An aspartate sits among arginines and a lysine on this surface, with a proline and a patch of leucines close by, so a binder here has to satisfy charge and grease at once. The target is an IraD/Gp25-like domain-containing protein from Gammaproteobacteria, and the chain used may be only one domain of it. The binder is an antibody Fv, with its heavy chain marked H: and its light chain L:. Residues are numbered straight along each chain.

Target: MQGMNNETGKVIDSVSHLKQSIIDIITTPIGSRVMRRDYGCGLFSLIDSPVNATLIAGIRTSVIEALDRYEPRVKVRKVEVNSIESGVISISLEALYLLENRMFTLEDLKVEQR

Starting binder: VH: QVQLQESGAELVRPGASVKLSCKASGYTVTRYIMNWVKQRPGQGLEWIGNIYPDYGNINYNQKFKDKATLTVDKSSNTAYIQLSSPTSEDSAVYYCTREGTILDYWGQGTTLTVSA VL: DIQLTQSPALMSASPGEKVTMTCSASSSVDDAYWYQQKPRSSPKPWIYLTDELASGVPARFSGSGSGTSYSLTISSMEAEDAATYYCQQDYNLTSTFGGGTKLELK

Computed backbone of the complex, before any changes:
């Protein structure tokens, strides 16, 4: 069900569509959408905190909670915080696409503090 | 706010089929996997099965395959478990629980008592 | 079916003591999930993906493990931690719970 723009494109693109949804959820601060003020990720409230193990754990939890709430087609299998530098957080994740029982990854997703 | 509201306590005679309900609010029940879990008094948690309505997937613990039937009604946003030919071994609390990365929301439990 | 064996079935700890309980699987699983249950209450998610704390869980809790062996540790027992803890696995989108470890305040 992925390809450029037909049946094959849909097969290849099903994971691409999931990745786009995940990126949108994680990069949207909670309260920033006028029509959906609860939509988004809570990690943005953590960005002012000192970098330590507690912050990293909080970022992971915020990502997982956001995806569980807004992207039910996947189950999160791993969230890794790659770096936190100069207001930019780099995240990689592994997730299971439930319909196809297929693992996929999203690497080096950069989330910027504004 | 996500909530799972289960039906009230049931007292049934052996052999009389029973159907327990779990009404979801705060989300669309068909978009998530719904699990059912049994707990006998003083005993641990026992997974019965799950149902993923949007994909038509139903999985059962082998122990419950001929005992339980899981269904979902989208129009009422309600999940159901039907227990066939209940015996005293089926007397327990039955939980519905939604599956995210973990079983994140649980109903309050329905006590089923199968009389002698 | 994968079987989970929790040990011990019952334990006691005084305030401030370190507590460790285990969950053993009959064959390898990817992760363990933990639930806390208090009397007359539904289970609560506690630890997921082996070592991630659920929201609101105190930092004194931790999880670890891989393969067939997993554990839940409380670094310093508090009265509110008295409860029954269940481990779970969800390999192949099916599920198994352990028999539970009942933790009592001494």
């Amino acid at each position: 069900m992925q390809g450029m723009n037909n049946e094959t494109g849909k097969v290849i693109d099903s994971v691409s569509h999931l990745k786009q949804s995940i990126i949108d959820i994680i990069t949207t601060p909670i309260g920033s959408r006028v029509m959906r003020r609860d939509y988004g990720c809570g990690l943005f409230s953590l960005i002012d905190s000192p970098v330590n193990a507690t912050l990293i754990a909080g970022i992971r939890t915020s990502v997982i909670e956001a995806l569980d709430r807004y992207e039910p087609r996947v189950k999160v299998r791993k969230v890794e915080v790659n770096s936190i530098e100069s207001g930019v957080i780099s995240i990689s994740l592994e997730a299971l696409y439930l319909l196809e029982n297929r693992m996929f990854t999203l690497e080096d997703l950069k989330v910027e503090q504004r | 706010q996500v909530q799972l509201q289960e039906s009230g306590a049931e007292l049934v005679r052996p052999g009389a089929s029973v159907k327990l309900s779990c009404k979801a609010s705060g989300y669309t029940v068909t978009r998530y996997i719904m699990n059912w879990v049994k707990q006998r008094p003083g005993q641990g948690l026992e997974w019965i099965g799950n149902i993923y309505p949007d994909y038509g997937n139903i999985n059962y613990n082998q122990k419950f395959k001929d005992k339980a039937t899981l269904t979902v009604d989208k129009s009422s946003n309600t999940a159901y478990i039907q227990l066939s030919s209940p015996t005293s071994e089926d007397s327990a609390v039955y939980y519905c629980t939604r599956e995210g990365t973990i079983l994140d929301y649980w109903g309050q439990g329905t006590t089923l008592t199968v009389s002698a | 079916d994968i079987q989970l064996t929790q040990s011990p079935a019952l334990m006691s700890a005084s305030p401030g003591e370190k507590v460790t309980m285990t969950c053993s699987a009959s064959s390898s699983v990817d992760d363990a999930y933990w639930y806390q249950q208090k009397p007359r209450s539904s289970p609560k998610p506690w630890i997921y993906l082996t070592d991630e704390l659920a929201s609101g869980v105190p930092a004194r809790f931790s999880g670890s493990g891989s393969g067939t062996s997993y554990s839940l540790t409380i670094s310093s027992m508090e009265a509110e931690d008295a409860a029954t803890y269940y481990c779970q696995q969800d390999y192949n989108l099916t599920s198994t719970f352990g028999g539970g470890t009942k933790l009592e305040l001494k």

Every structure and every binding outcome here comes from computation, not from the bench, and any of them may be mistaken.

The aspartate is Asp68. In the starting model, H:Thr101 holds it with both its backbone and its side chain. H:Tyr32 hydrogen-bonds the backbone of Asp68 and Arg69 and lies against Pro72. H:Ile33 and L:Leu93 cover Leu98, while L:Glu52 pairs with Arg60, and L:Asp90 with Lys75 and Arg77. Each step below applies its swaps to the reference, meaning the best design so far, and the reference changes only when a step beats it.

The first step is L:Leu49→Asp + L:Leu53→Tyr, both in CDR-L2. L:Leu49 rests on Val76 and Arg77; L:Leu53 only grazes Thr61.

With these two swaps, binding is predicted to weaken sharply, and the reference stays. The model gives no trustworthy placement, so the new contacts can't be read. One plausible reason is that a charged aspartate is a poor substitute for leucine against Val76, even with Arg77 nearby.

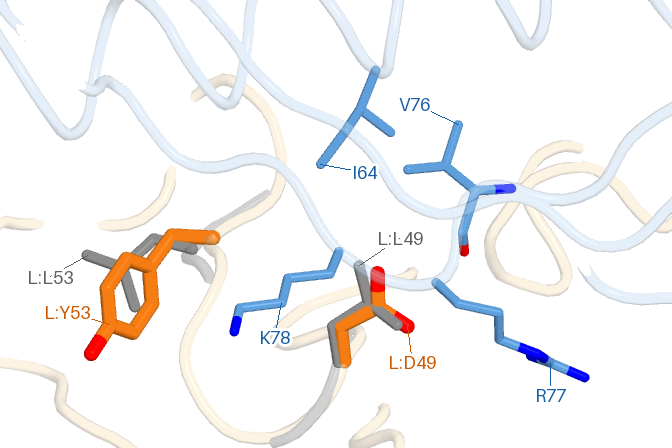
L:Leu49→Asp and L:Leu53→Tyr, laid onto the earlier design's pose, with the old side chains in gray, the new ones in orange and target residues Ile64, Val76, Arg77 and Lys78 in blue. These views use one predicted model apiece and draw its polar contacts as dashes; some don't hold up in repeat predictions, and the text doesn't count them.

Next comes H:Tyr32→Pro + L:Leu93→Ser. H:Tyr32, in CDR-H1, makes the backbone hydrogen bonds and Pro72 contact described above; L:Leu93, in CDR-L3, covers Leu98.

Assessed by computation, the binder is predicted to underperform the reference, which is kept. H:Pro32 has no lasting contact, and L:Ser93 just brushes Asn101. A new salt bridge from L:Asp30 to Arg77 doesn't appear to make up the difference. Proline has no side-chain group for hydrogen bonding, which probably contributes.

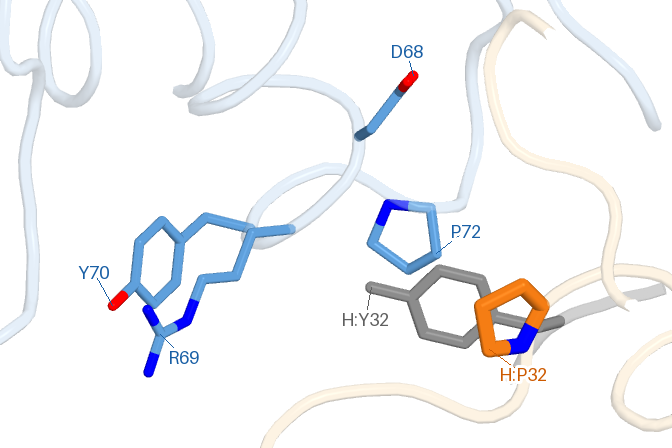
H:Tyr32→Pro beside target residues Asp68, Arg69, Tyr70 and Pro72.

The following step is H:Arg31→Trp + L:Tyr48→Phe. H:Arg31 lies against Pro72 from CDR-H1, and L:Tyr48, a framework residue, sits on Ile64.

Toward the target, this variant is predicted to be much the weaker binder, so the reference stands. Again the modelled pose is too uncertain to interpret. Tryptophan replaces a polar, charged chain with a large, mostly nonpolar one, which may suit this edge poorly, but the pair can't be separated.

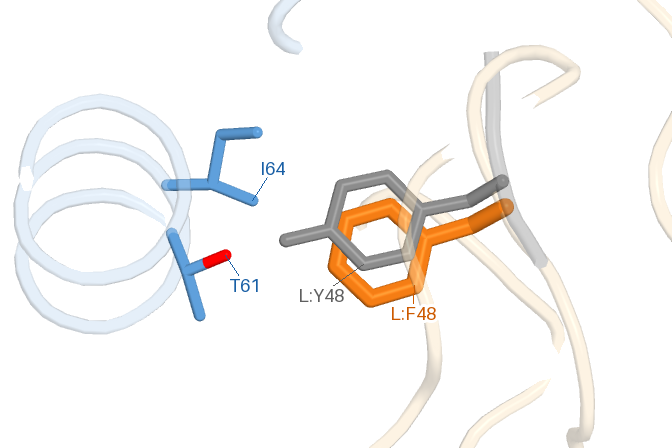
L:Tyr48→Phe near target residues Thr61 and Ile64.

Now H:Gly100→Ser + L:Leu49→Phe. H:Gly100, in CDR-H3, skims Asp68 and Lys75, and L:Leu49 still rests on Val76 and Arg77.

Checked in silico, this looks like a large downgrade, and the reference is unchanged. No reliable pose emerges. Both swaps add bulk, so crowding is a fair guess.

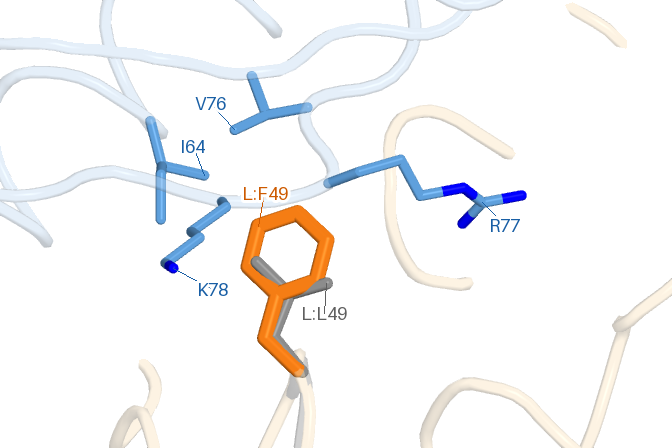
L:Leu49→Phe, laid onto the earlier design's pose, with target residues Ile64, Val76, Arg77 and Lys78.

Next is H:Arg31→Leu + H:Thr101→Pro. H:Arg31 touches Pro72. H:Thr101, in CDR-H3, lies on Ile64 and Val76, bonds Asp68 through backbone and side chain, and reaches the backbone of Val76 with its side chain.

In silico, the pair should lower affinity for the target by a wide margin; the reference remains. The pose can't be trusted, so no contacts can be compared. Proline lacks threonine's hydroxyl and stiffens the backbone, which likely disrupts that network.

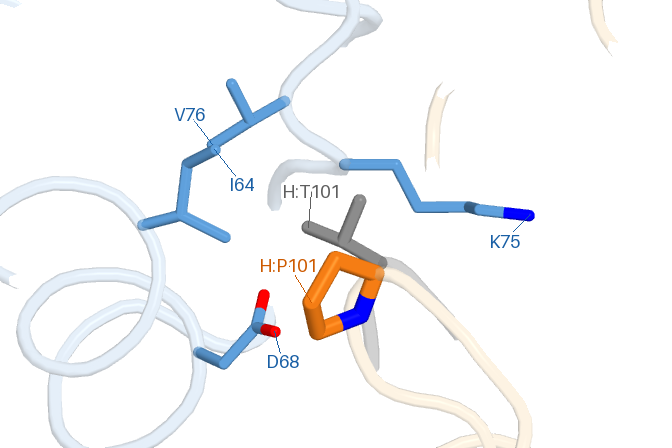
H:Thr101→Pro, laid onto the earlier design's pose, with target residues Ile64, Asp68, Lys75 and Val76.

This step tries L:Leu49→Ile + L:Tyr91→Glu. L:Leu49 has its usual neighbours, Val76 and Arg77; L:Tyr91, in CDR-L3, has no lasting contact.

If the binder is edited this way, it is predicted to bind the target more strongly, and both swaps carry forward. L:Ile49 keeps the same two neighbours, and L:Glu91 makes no steady contact of its own. The contacts don't explain the gain, though a negative charge near so many positive ones could help at a distance.

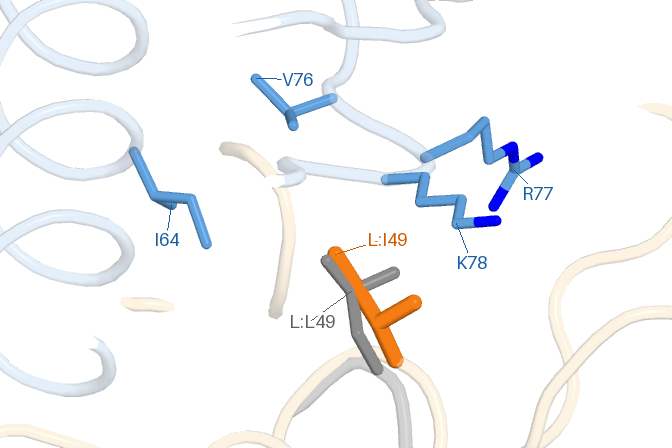
L:Leu49→Ile with target residues Ile64, Val76, Arg77 and Lys78.

On the new reference, the step is H:Tyr32→Arg + L:Asn92→Ser. H:Tyr32 still bonds the backbone of Asp68 and Arg69 and lies on Pro72; L:Asn92 lightly touches Asn101.

With this pair, binding is predicted to weaken, and the reference holds. H:Arg32 keeps Asp68's backbone and Pro72 but loses Arg69, L:Ser92 touches nothing steadily, and neighbouring H:Arg31 comes off Pro72. Bringing another positive charge up to an arginine-rich surface may be part of the cost.

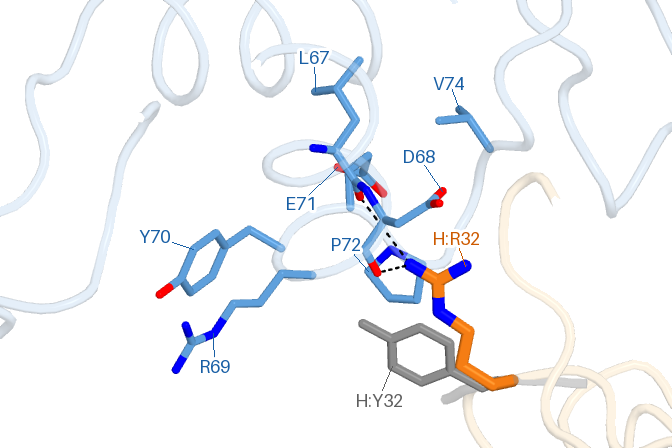
H:Tyr32→Arg among target residues Leu67, Asp68, Arg69, Tyr70, Glu71, Pro72 and Val74.

Then L:Ile49→Leu + L:Glu52→Leu, which returns position 49 to its original residue. L:Ile49 rests on Val76 and Arg77, and L:Glu52 forms a salt bridge with Arg60.

Assessed by computation, the binder is predicted to outperform the reference, and both swaps are kept. L:Leu49 now lies on Ile64 and Arg77, and L:Leu52 on Ala57 and Arg60. L:Asp51 picks up the salt bridge to Arg60, which may be why losing the glutamate is tolerated. The gain comes despite lost contacts from H:Thr101 to Val76 and from L:Tyr33 to Arg77.

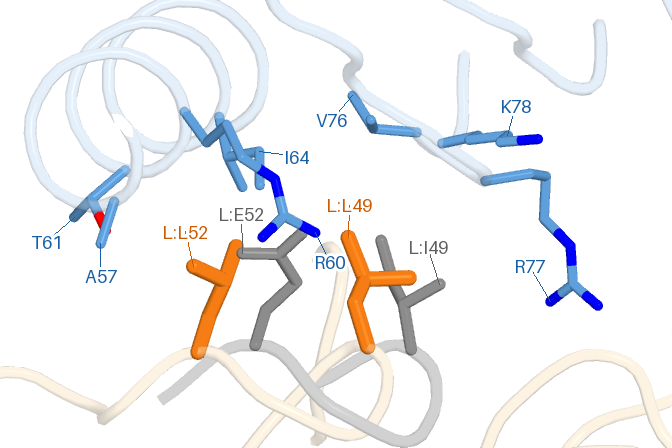
L:Ile49→Leu and L:Glu52→Leu with target residues Ala57, Arg60, Thr61, Ile64, Val76, Arg77 and Lys78.

From there, H:Arg31→Gln + L:Asp90→Asn. H:Arg31 lies on Pro72, and L:Asp90, in CDR-L3, forms salt bridges with Lys75 and Arg77.

Toward the target, this variant is predicted to be neither stronger nor weaker, so the swaps are not carried forward. H:Gln31 stays on Pro72, while L:Asn90 keeps a hydrogen bond to Arg77 and gives up Lys75. Retaining a polar partner for Arg77 may be enough to hold the level.

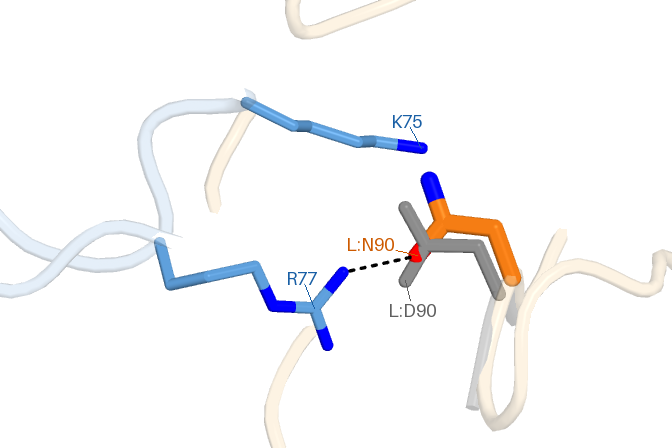
L:Asp90→Asn facing target residues Lys75 and Arg77.

The next step trims two side chains: L:Tyr48→Ser + L:Leu52→Ala. L:Tyr48 sits on Ile64; L:Leu52 covers Ala57 and Arg60.

Checked in silico, it looks like a wash, and the reference is retained. Both smaller residues make only glancing contact, and L:Leu93 loses Asn101. Meanwhile H:Thr101 and L:Leu49 both settle on Val76, and the backbone of L:Leu53 bonds Thr61. Those gains plausibly offset the lost surface.

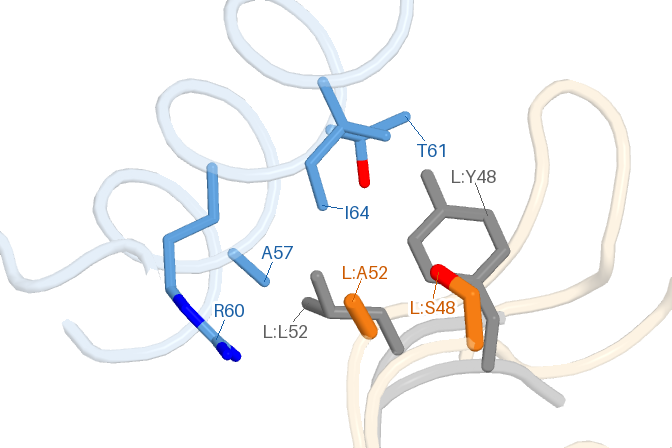
L:Leu52→Ala and L:Tyr48→Ser with target residues Ala57, Arg60, Thr61 and Ile64.

Now L:Asp51→Arg + L:Asp90→Tyr. L:Asp51 is paired with Arg60, and L:Asp90 with Lys75 and Arg77.

In silico, this should lower affinity for the target substantially; the reference stays. No dependable pose results. The likely reason is charge: one swap sets arginine against arginine, and the other removes a negative charge beside two positive residues.

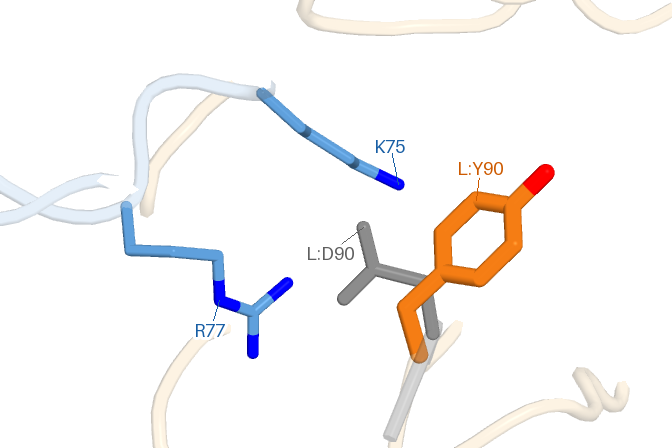
L:Asp90→Tyr, laid onto the earlier design's pose, with target residues Lys75 and Arg77.

Next, H:Tyr52→Trp + L:Asp51→Asn. H:Tyr52, in CDR-H2, lies on Leu98, and L:Asp51 holds Arg60.

If the binder is edited this way, it is predicted to bind less strongly, and the reference is kept. H:Trp52 spreads over Arg73, Leu98 and Leu99, but L:Asn51 hardly meets Arg60. Elsewhere, H:Glu99, H:Thr101 and L:Tyr33 gain contacts, while H:Ile33 leaves Leu98, L:Asp30 loses Arg77 and L:Leu49 leaves Ile64. Losing the charge opposite Arg60 fits the result, though the tryptophan may share the blame.

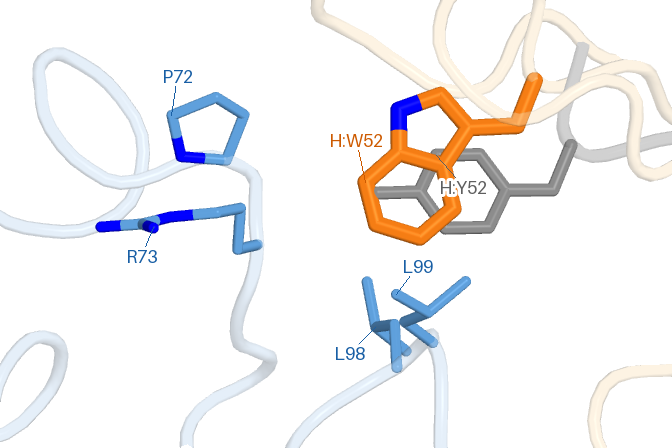
H:Tyr52→Trp with target residues Pro72, Arg73, Leu98 and Leu99.

The same light-chain swap returns with a new partner in H:Tyr32→Leu + L:Asp51→Asn. H:Tyr32 bonds the backbone of Asp68 and Arg69 and touches Pro72; L:Asp51 pairs with Arg60.

With these swaps, binding is predicted to weaken, and the reference stands. H:Leu32 keeps Pro72 alone, and L:Asn51 has a hydrogen bond to Arg60 in place of the salt bridge. Leucine's side chain can't hydrogen-bond, a probable part of the loss.

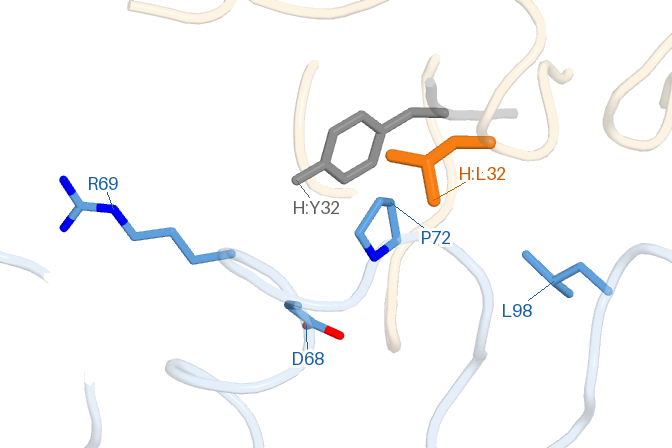
H:Tyr32→Leu near target residues Asp68, Arg69, Pro72 and Leu98.

This step is H:Ile102→Tyr + L:Asp31→Asn. H:Ile102, in CDR-H3, has no steady contact, and L:Asp31, in CDR-L1, just meets Arg77.

Assessed by computation, the binder is predicted to outperform the reference, and both swaps carry forward. L:Asn31 hydrogen-bonds the backbone of Arg77, L:Tyr33 regains its bond to Arg77, and H:Thr101 is back on Val76. H:Tyr102 only skirts Asp68. The firmer grip around Arg77 is a reasonable explanation, but the pair is untested apart.

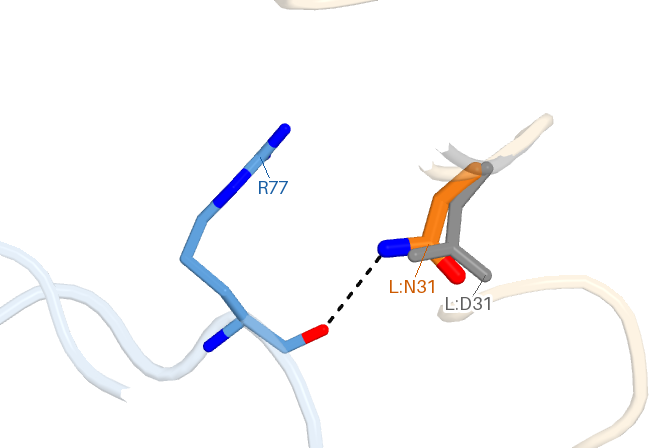
L:Asp31→Asn beside target residue Arg77.

Then L:Leu52→Glu + L:Leu93→Tyr. L:Leu52 covers Ala57 and Arg60; L:Leu93 lies on Leu96 and Leu98.

Toward the target, this variant is predicted to be the weaker binder, and the reference is unchanged. L:Glu52 regains its salt bridge to Arg60, yet L:Tyr93 moves to Asn101. H:Pro53 reaches Leu98, while H:Tyr55 leaves Leu99 and L:Tyr33 loses Arg77. Giving up leucine-on-leucine contact at 93 may explain much of this.

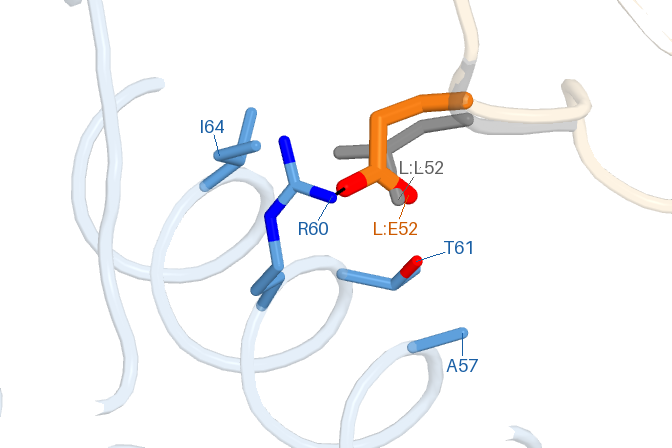
L:Leu52→Glu with target residues Ala57, Arg60, Thr61 and Ile64.

The best design overall is therefore the reference from the H:Ile102→Tyr + L:Asp31→Asn step. It differs from the start by those two swaps plus L:Glu52→Leu and L:Tyr91→Glu, with position 49 back at leucine. Its predicted gain over the start is large, and in its model L:Glu91 now forms a salt bridge with Arg77.

Best design: VH: QVQLQESGAELVRPGASVKLSCKASGYTVTRYIMNWVKQRPGQGLEWIGNIYPDYGNINYNQKFKDKATLTVDKSSNTAYIQLSSPTSEDSAVYYCTREGTYLDYWGQGTTLTVSA VL: DIQLTQSPALMSASPGEKVTMTCSASSSVDNAYWYQQKPRSSPKPWIYLTDLLASGVPARFSGSGSGTSYSLTISSMEAEDAATYYCQQDENLTSTFGGGTKLELK

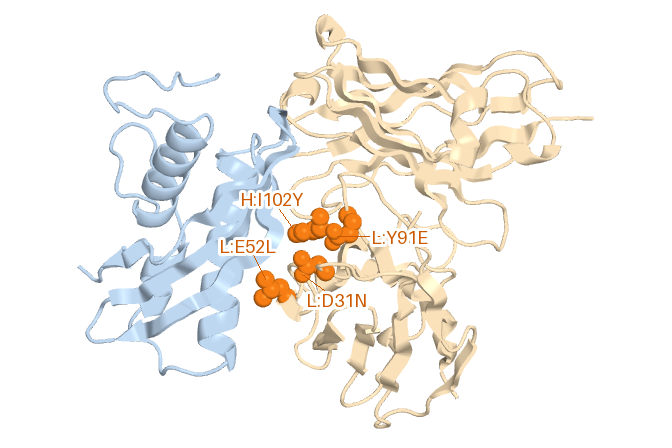
The whole complex, with the target in pale blue, the binder in pale orange and the side chains that differ from the start as orange spheres.

What this target wants, as far as the predictions go, is a negatively charged light chain around a greasy centre. L:Asp51 facing Arg60 and L:Asp90 facing Lys75 and Arg77 are the charges to protect. Asparagine at 90 held level in its pair, but both pairs with asparagine at 51 lost ground, and putting arginine at 51 together with tyrosine at 90 cost a great deal.

At L:49, the predictions favor a mid-sized aliphatic residue: leucine and isoleucine both appear in improved designs, while the pairs with aspartate or phenylalanine fell far behind. L:Leu93 is worth keeping for Leu98, since the pairs with serine and tyrosine both did worse. L:52 is more forgiving; leucine is the choice in the best design, but alanine held level alongside a trimmed L:Tyr48.

On the heavy chain, H:Tyr32 should stay. Proline, arginine and leucine each came with a loss, and none kept all of tyrosine's contacts with Asp68, Arg69 and Pro72. H:Thr101 looks central to holding Asp68, and proline there is best avoided, though its one trial also changed H:Arg31. That neighbour tolerated glutamine, while tryptophan and leucine appeared only in pairs that failed badly. One open question is H:Asp104, which sits near Asp68 with the same charge and has not been varied.